Shaping a nanobody against Cgi121

The surface this nanobody covers on Cgi121, a subunit of the EKC/KEOPS complex of Schizosaccharomyces pombe, is mostly helical, with loop residues from both ends of the chain. It mixes nonpolar side chains with acidic and basic ones.

Target sequence: MILPLFPETQVHVFVYENVSNCAAIHEQLISQNPIYDYAFLDAATILYKKQVYSAIIRALEDRRDEQMKTKTIHSEVILSLSPKTEISSAFRQFSMTKKSKNIVVVKIDSKLTEEEEFERLDKLVEGNRVEFSDEELQKLIDFKVLKKNYKLDPSTLENPLASILSSIALRGYS

Starting nanobody: QVQLVESGGGLVQAGGSLRLSCAASGRTFSGYAMAWFRRAPGKEREFVAAISWRGGSTFYTDSVKGRFTISRDHAKNTVSLQMNSLRPEDTAVYYCAAEPGYSLFDTASEYDYWGQGTRVTVSA

Here is the predicted structure of the unmutated complex.
Amino acid sequence: MILPLFPETQVHVFVYENVSNCAAIHEQLISQNPIYDYAFLDAATILYKKQVYSAIIRALEDRRDEQMKTKTIHSEVILSLSPKTEISSAFRQFSMTKKSKNIVVVKIDSKLTEEEEFERLDKLVEGNRVEFSDEELQKLIDFKVLKKNYKLDPSTLENPLASILSSIALRGYS
Amino acid sequence: QVQLVESGGGLVQAGGSLRLSCAASGRTFSGYAMAWFRRAPGKEREFVAAISWRGGSTFYTDSVKGRFTISRDHAKNTVSLQMNSLRPEDTAVYYCAAEPGYSLFDTASEYDYWGQGTRVTVSA
Repeated sequence: MILPLFPETQVHVFVYENVSNCAAIHEQLISQNPIYDYAFLDAATILYKKQVYSAIIRALEDRRDEQMKTKTIHSEVILSLSPKTEISSAFRQFSMTKKSKNIVVVKIDSKLTEEEEFERLDKLVEGNRVEFSDEELQKLIDFKVLKKNYKLDPSTLENPLASILSSIALRGYS
Repeated sequence: QVQLVESGGGLVQAGGSLRLSCAASGRTFSGYAMAWFRRAPGKEREFVAAISWRGGSTFYTDSVKGRFTISRDHAKNTVSLQMNSLRPEDTAVYYCAAEPGYSLFDTASEYDYWGQGTRVTVSA
């Protein structure tokens, strides 16, 4: 996918359900294996496509403006999902863990087509690819986790998208 | 009740200028990205320009780059479109739009709030 503001930056987003090897992937991420240079998110924390795209665009804006807080663009995406500035909280709340069952995987600065990137990623992830869509994400979300991560109350649960996206945008400026 | 109200449209000769304004009411849009779209007679709505909530990121469709400038004023809760070197093909109804977070999409379906539009006619 090409984002209008960043036309030279190719982005791919994949969703996997029923992933059996999250612990093995997690070990590779800790070891900083360059083959695993993606953002691995817990799908239990992601309800909307716009949630992921907002974090990607914020991370790319911060890179352009030399305001990144983390070492890589993929780790910056994880931070950018958080309504708070604390890096360790963001990773605890949004990153794939050894216990994750479903994941969202982001590749930024891809030099491959979506199909080519998928072929590489599919060798790393033992699970079933599903469409990156609001319909599929809604099947994988944990609403208790979502409410806690974004401090949603009953009034915001009628339209949580606006609250979530505003939190991502306003982080550090409210 | 959230409302977006466009103003500043009118009739102008080719080569002229207009400044469109969009006033937001019912809430602050400090966490919202803002955009302008247009619809020419008999055509689909097309993207014109967008500005992020921080005001530091702007994006333009190719046909208006260098001629149009989007800006915003958080204190007045407004977004503006300065249109210079107008051409007959710029004739359209111009719509202000908003979405929470950012406005980096050039697709109308991504925007939640819309104004009713202001007509711009550019005569030859």

All structures and effects on binding here come from a computer model, not from measurement. Each round mutates the reference, the best design so far. Residues are numbered sequentially along each chain, not by an antibody scheme.

1. Q: What do Gly31→Ser/Tyr113→His do in the binding loops CDR1 and CDR3?
A: By the model, binding is about as likely as before. Neither the starting nanobody nor this variant can be placed reliably on the target, so there are no contacts to compare. The start remains the reference.

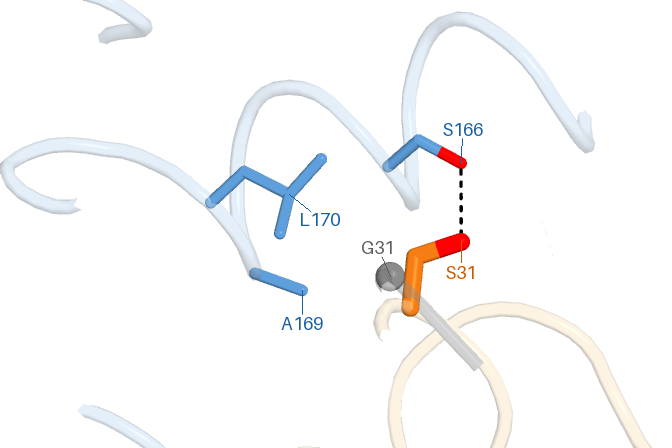
Gly31→Ser is shown with target Ser166, Ala169 and Leu170, with the old residue gray, the new one orange and the target's residues blue. Dashes in these pictures mark polar contacts in a single prediction; the text follows the consensus of the predictions, so the two can differ.

2. Q: What about Gly31→Ser/Asp106→Pro, which puts a rigid ring in place of a CDR3 acid?
A: The predicted chance of binding hardly moves. The nanobody's placement stays uncertain, and neither mutation is kept.

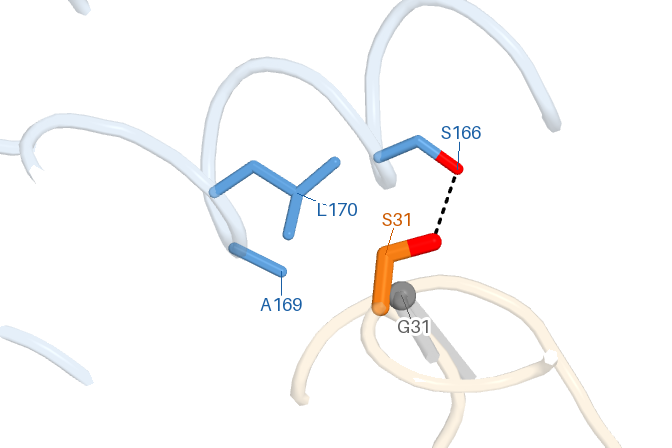
Gly31→Ser appears with target Ser166, Ala169 and Leu170.

3. Q: How does Gly31→Ser/Ala33→Val, enlarging two small CDR1 residues, fare?
A: This design is probably less likely to bind, by the model, and is dropped. Valine's branched side chain may fit the loop poorly, but there is no dependable structure of the complex to confirm that.

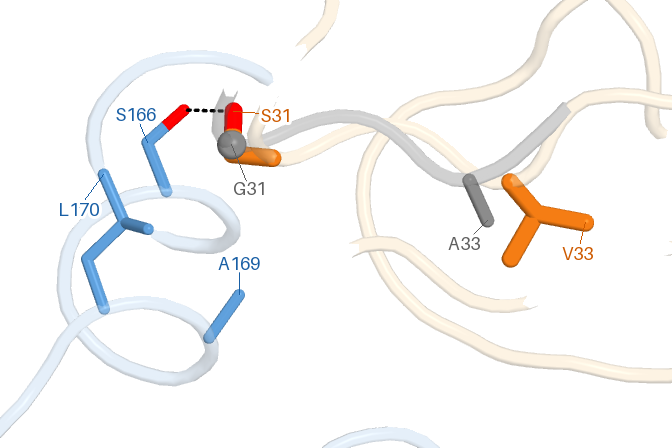
Gly31→Ser/Ala33→Val is drawn with target Ser166, Ala169 and Leu170.

4. Q: What happens with Pro100→Tyr, a large aromatic residue in CDR3?
A: The model finds binding about equally likely. It still cannot settle where the nanobody sits, and Pro100 stays.

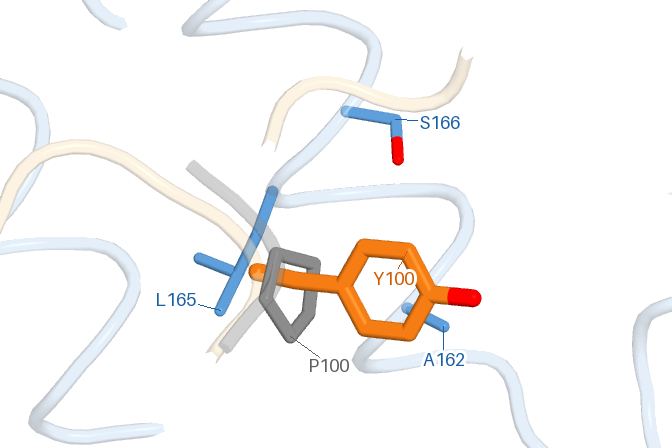
Pro100→Tyr is shown with target Ala162, Leu165 and Ser166.

5. Q: What follows from Ser103→Ala, which removes a hydroxyl from CDR3?
A: The nanobody becomes more likely to bind, by the model, and this is the new reference. It now takes a defined position, yet Ala103 makes no consistent contact with the target. The benefit is presumably indirect, perhaps through the shape of the loop.

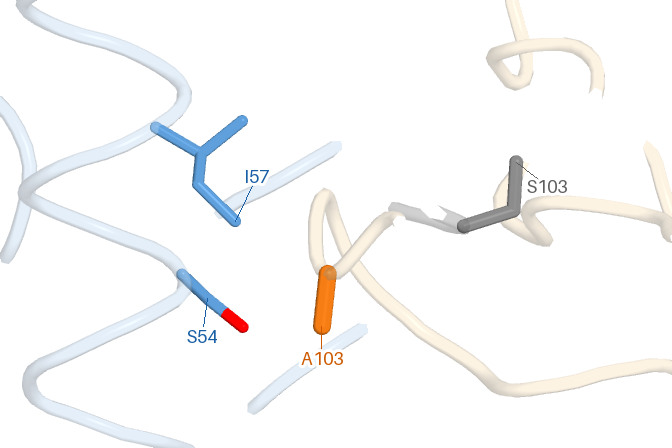
Ser103→Ala appears with target Ser54 and Ile57, the old binder overlaid on the new pose.

6. Q: How does Ser30→Lys/Gly56→Ser, spanning CDR1 and CDR2, compare?
A: Binding is far more likely, by the model, and both mutations enter the reference. Ser30 only grazes target Leu170, whereas Lys30, with its long carbon chain, rests against it. Gly56 brushes target Arg64, while Ser56 hydrogen-bonds to that residue through the backbone and also bonds to target Glu61. Binder Phe105 gains packing against target Leu3. Neither mutation can be credited alone.

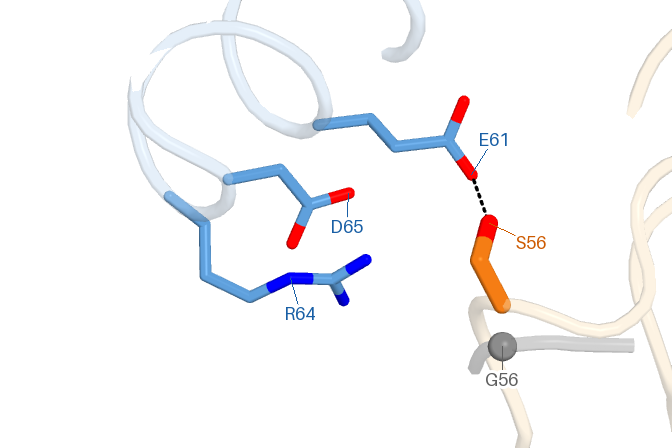
Gly56→Ser is drawn with target Glu61, Arg64 and Asp65.

7. Q: What does Ala50→Thr/Ser52→Asn/Ser56→Gly do in CDR2?
A: The model rates it probably less likely to bind, so the reference stands. Asn52 turns a faint touch on target Glu61 into a hydrogen bond, while Gly56 gives up its bond to Glu61 and keeps the backbone bond to Arg64. Position 50 stays disengaged. Binder Phe59 loses its packing on target Leu5, and binder Arg54 lies against Glu61, near the target's like-charged Arg58. A new hydrogen bond need not mean a net gain.

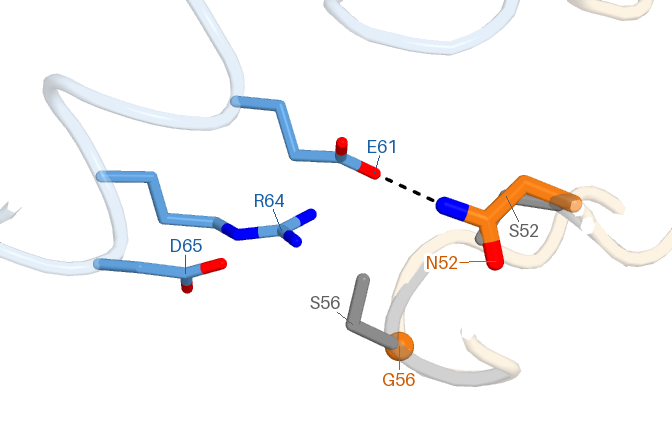
Ser52→Asn/Ser56→Gly is shown with target Glu61, Arg64 and Asp65.

8. Q: And Ala50→Thr/Ser56→Glu, in the same loop?
A: This variant is less likely to bind, by the model, and is set aside. Glu56 keeps the backbone bond to target Arg64 but replaces serine's hydrogen bond with a negative charge beside target Glu61 and Asp65, suggesting repulsion. Thr50 just reaches target Leu5, and binder Phe59 again loses its packing there, which may also contribute.

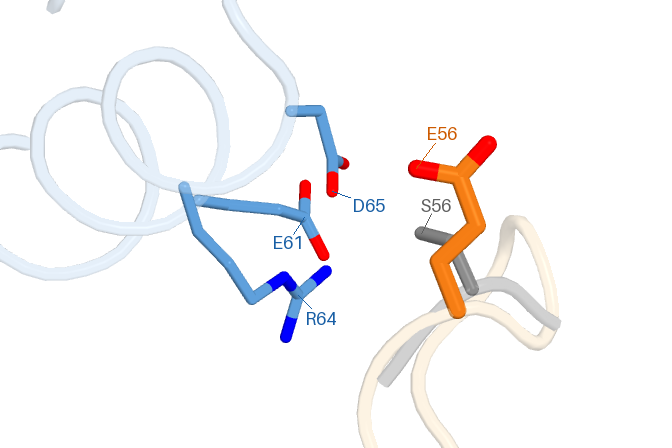
Ser56→Glu appears with target Glu61, Arg64 and Asp65.

9. Q: What comes of Arg27→Leu/Gly31→His in CDR1?
A: Binding becomes far less likely, by the model, and both are discarded. Neither residue at 27 engages the target. Gly31 skims target Ser166, Ala169 and Leu170, whereas His31 presses on Leu170. Binder Trp53 gains packing nearby, but binder Arg54 loses its salt bridge to target Asp65 and hydrogen bond to Tyr173, and binder Ser56 its bond to Glu61. Histidine's bulk may displace CDR2.

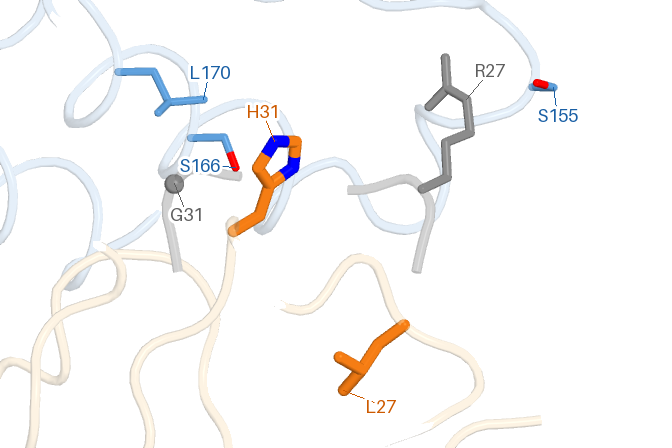
Arg27→Leu/Gly31→His is drawn with target Ser155, Ser166 and Leu170.

10. Q: Where does Ala50→Thr/Ser56→Gly/Ser57→Asp, all in CDR2, lead?
A: The model judges it far less likely to bind, leaving the reference unchanged. The nanobody no longer has a reliable placement. In the reference, Ser57 hydrogen-bonds to target Glu61 and Arg64. A hydroxyl can both donate and accept such bonds, while aspartate's charged side chain only accepts and could repel Glu61. That is a plausible cause, though Asp57 is not tested alone.

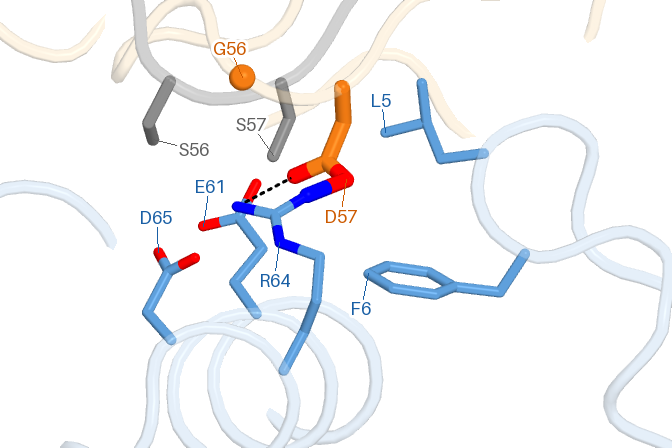
Ser56→Gly/Ser57→Asp is shown with target Leu5, Phe6, Glu61, Arg64 and Asp65.

11. Q: What results from Lys30→Thr/Ser56→Gly/Asp106→Pro, one mutation in each binding loop?
A: The design is more likely to bind, by the model, and becomes the reference. Thr30 preserves the packing on target Leu170. Gly56 loses the bond to target Glu61 but retains the backbone bond to Arg64, so serine is dispensable here. Pro106, like aspartate, only grazes target Pro4. Binder Arg54 settles against Glu61 near target Arg58, but it also does so in rounds 7 and 8, so the contacts do not clearly explain the gain.

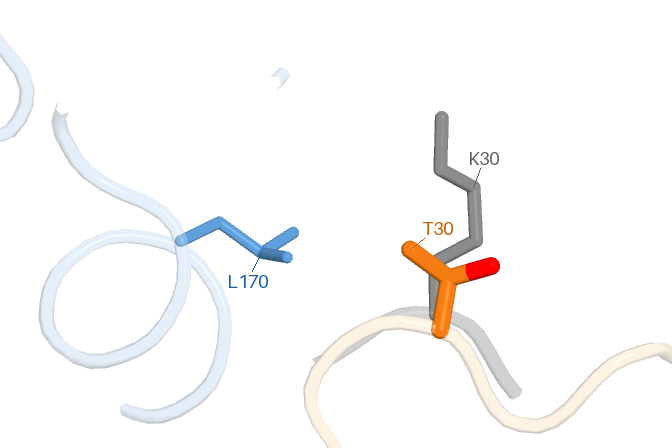
Lys30→Thr appears with target Leu170.

12. Q: How does Glu99→Arg/Gly101→Met/Leu104→His play out in CDR3?
A: By the model, this nanobody is far less likely to bind, and it is not kept. Its position on the target becomes uncertain. In the reference, Glu99 lightly touches target Lys50, Gly101 skims target Leu165, Ser166 and Ala169, and Leu104 nestles against Lys50 and Tyr53. Charge reversal, crowding and lost nonpolar packing could each play a part.

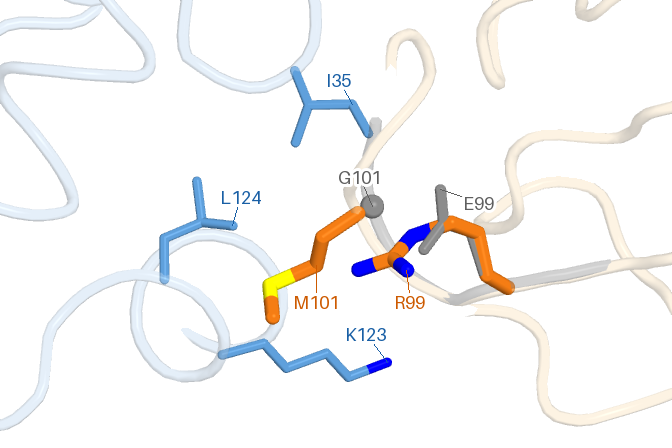
Glu99→Arg/Gly101→Met is drawn with target Ile35, Lys123 and Leu124, the old binder overlaid on the new pose.

13. Q: What about two serines in CDR1, Thr30→Ser/Gly31→Ser?
A: They make binding far less likely, by the model, and the reference holds. Without threonine's methyl group, Ser30 scarcely reaches target Leu170. Ser31 goes beyond glycine's light touch, leaning on Leu170 and hydrogen-bonding to target Ser166. Binder Trp53 gains contacts with target Ala169 and Tyr173, but binder Arg54 and Tyr102 lose packing on target Glu61 and Leu5, respectively. The local gains may come at the expense of the overall fit.

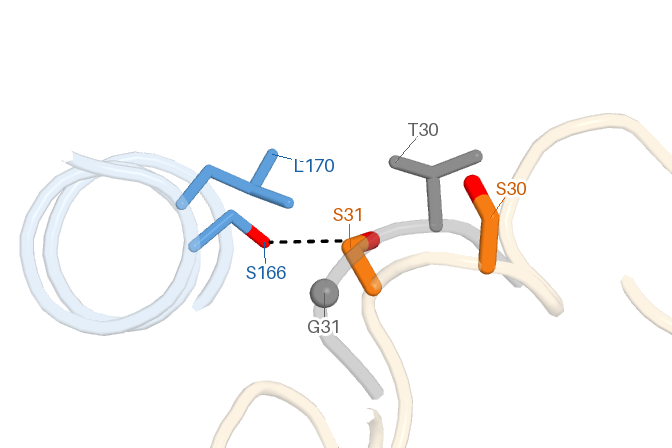
Thr30→Ser/Gly31→Ser is shown with target Ser166 and Leu170.

14. Q: What is the effect of Thr30→Lys/Leu104→Ile/Phe105→Tyr, across CDR1 and CDR3?
A: The model finds the variant far less likely to bind, and it is dropped. Lys30 still rests on target Leu170, which points toward CDR3 as the cause. Ile104, branching nearer the backbone, loses leucine's packing on target Lys50 and Tyr53 and merely brushes Pro4, Leu5 and Ile57. The more polar Tyr105 leaves target Met1, Leu3 and Tyr53 for Lys50. Binder Trp53, Arg54 and Tyr102 change contacts as in round 13, and binder Phe59 also comes off Leu5.

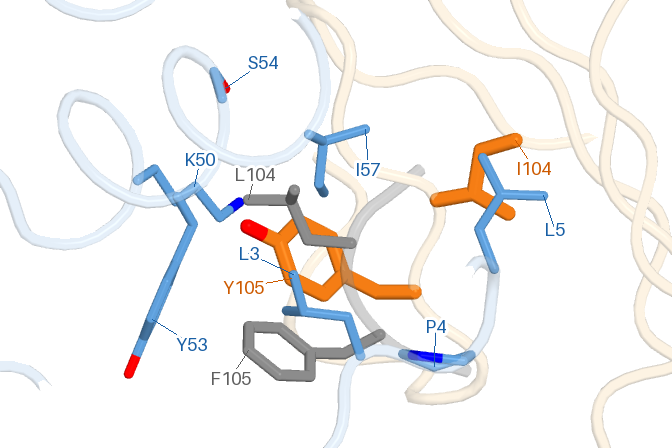
Leu104→Ile/Phe105→Tyr appears with target Leu3, Pro4, Leu5, Lys50, Tyr53, Ser54 and Ile57.

The best design comes from round 11 and differs from the start by Ser30→Thr/Ser103→Ala/Asp106→Pro. By the model, it is far more likely to bind than the start, and its interface is predicted with confidence.

Final nanobody: QVQLVESGGGLVQAGGSLRLSCAASGRTFTGYAMAWFRRAPGKEREFVAAISWRGGSTFYTDSVKGRFTISRDHAKNTVSLQMNSLRPEDTAVYYCAAEPGYALFPTASEYDYWGQGTRVTVSA

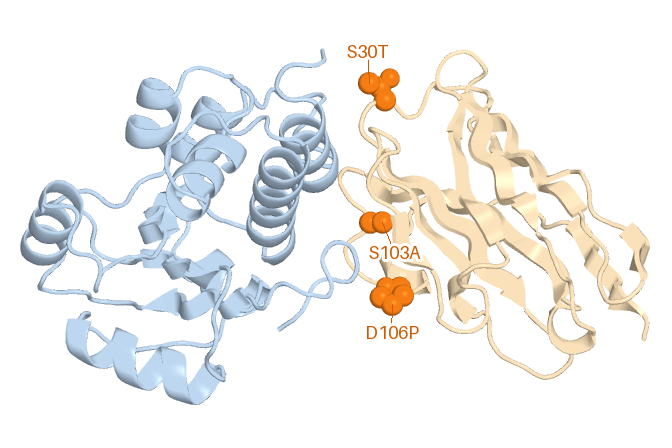
The final complex shows the target in pale blue and the binder in pale orange, with side chains that differ from the start as orange spheres.

On this target, the predictions favor nonpolar packing alongside a polar network. In the binder's CDR3, Tyr102 lies against target Leu5, Ser54, Ile57, Arg58, Glu61 and Ala169, and hydrogen-bonds to Glu61. Leucine at 104 and phenylalanine at 105 cover the patch around target Tyr53, Pro100 meets target Ala162 and Leu165, and Glu110 pairs with target Lys50. Alanine is preferred to serine at 103. Elsewhere, binder Phe59 covers target Pro4 and Leu5, while target Leu170 takes Trp53 and a side chain at 30 large enough to pack, such as threonine or lysine.

The target's acidic patch favors positive charge and hydrogen-bond donors. Binder Arg54 forms salt bridges with Glu61, Asp62 and Asp65, binder Ser57 bonds to Glu61 and Arg64, and glycine or serine at 56 supplies a backbone bond to Arg64.

Judging from combined mutations, the predictions argue against acids at binder positions 56 and 57, against enlarging Gly31 or Gly101 once the interface is formed, and against even conservative swaps of the Leu104 and Phe105 pair.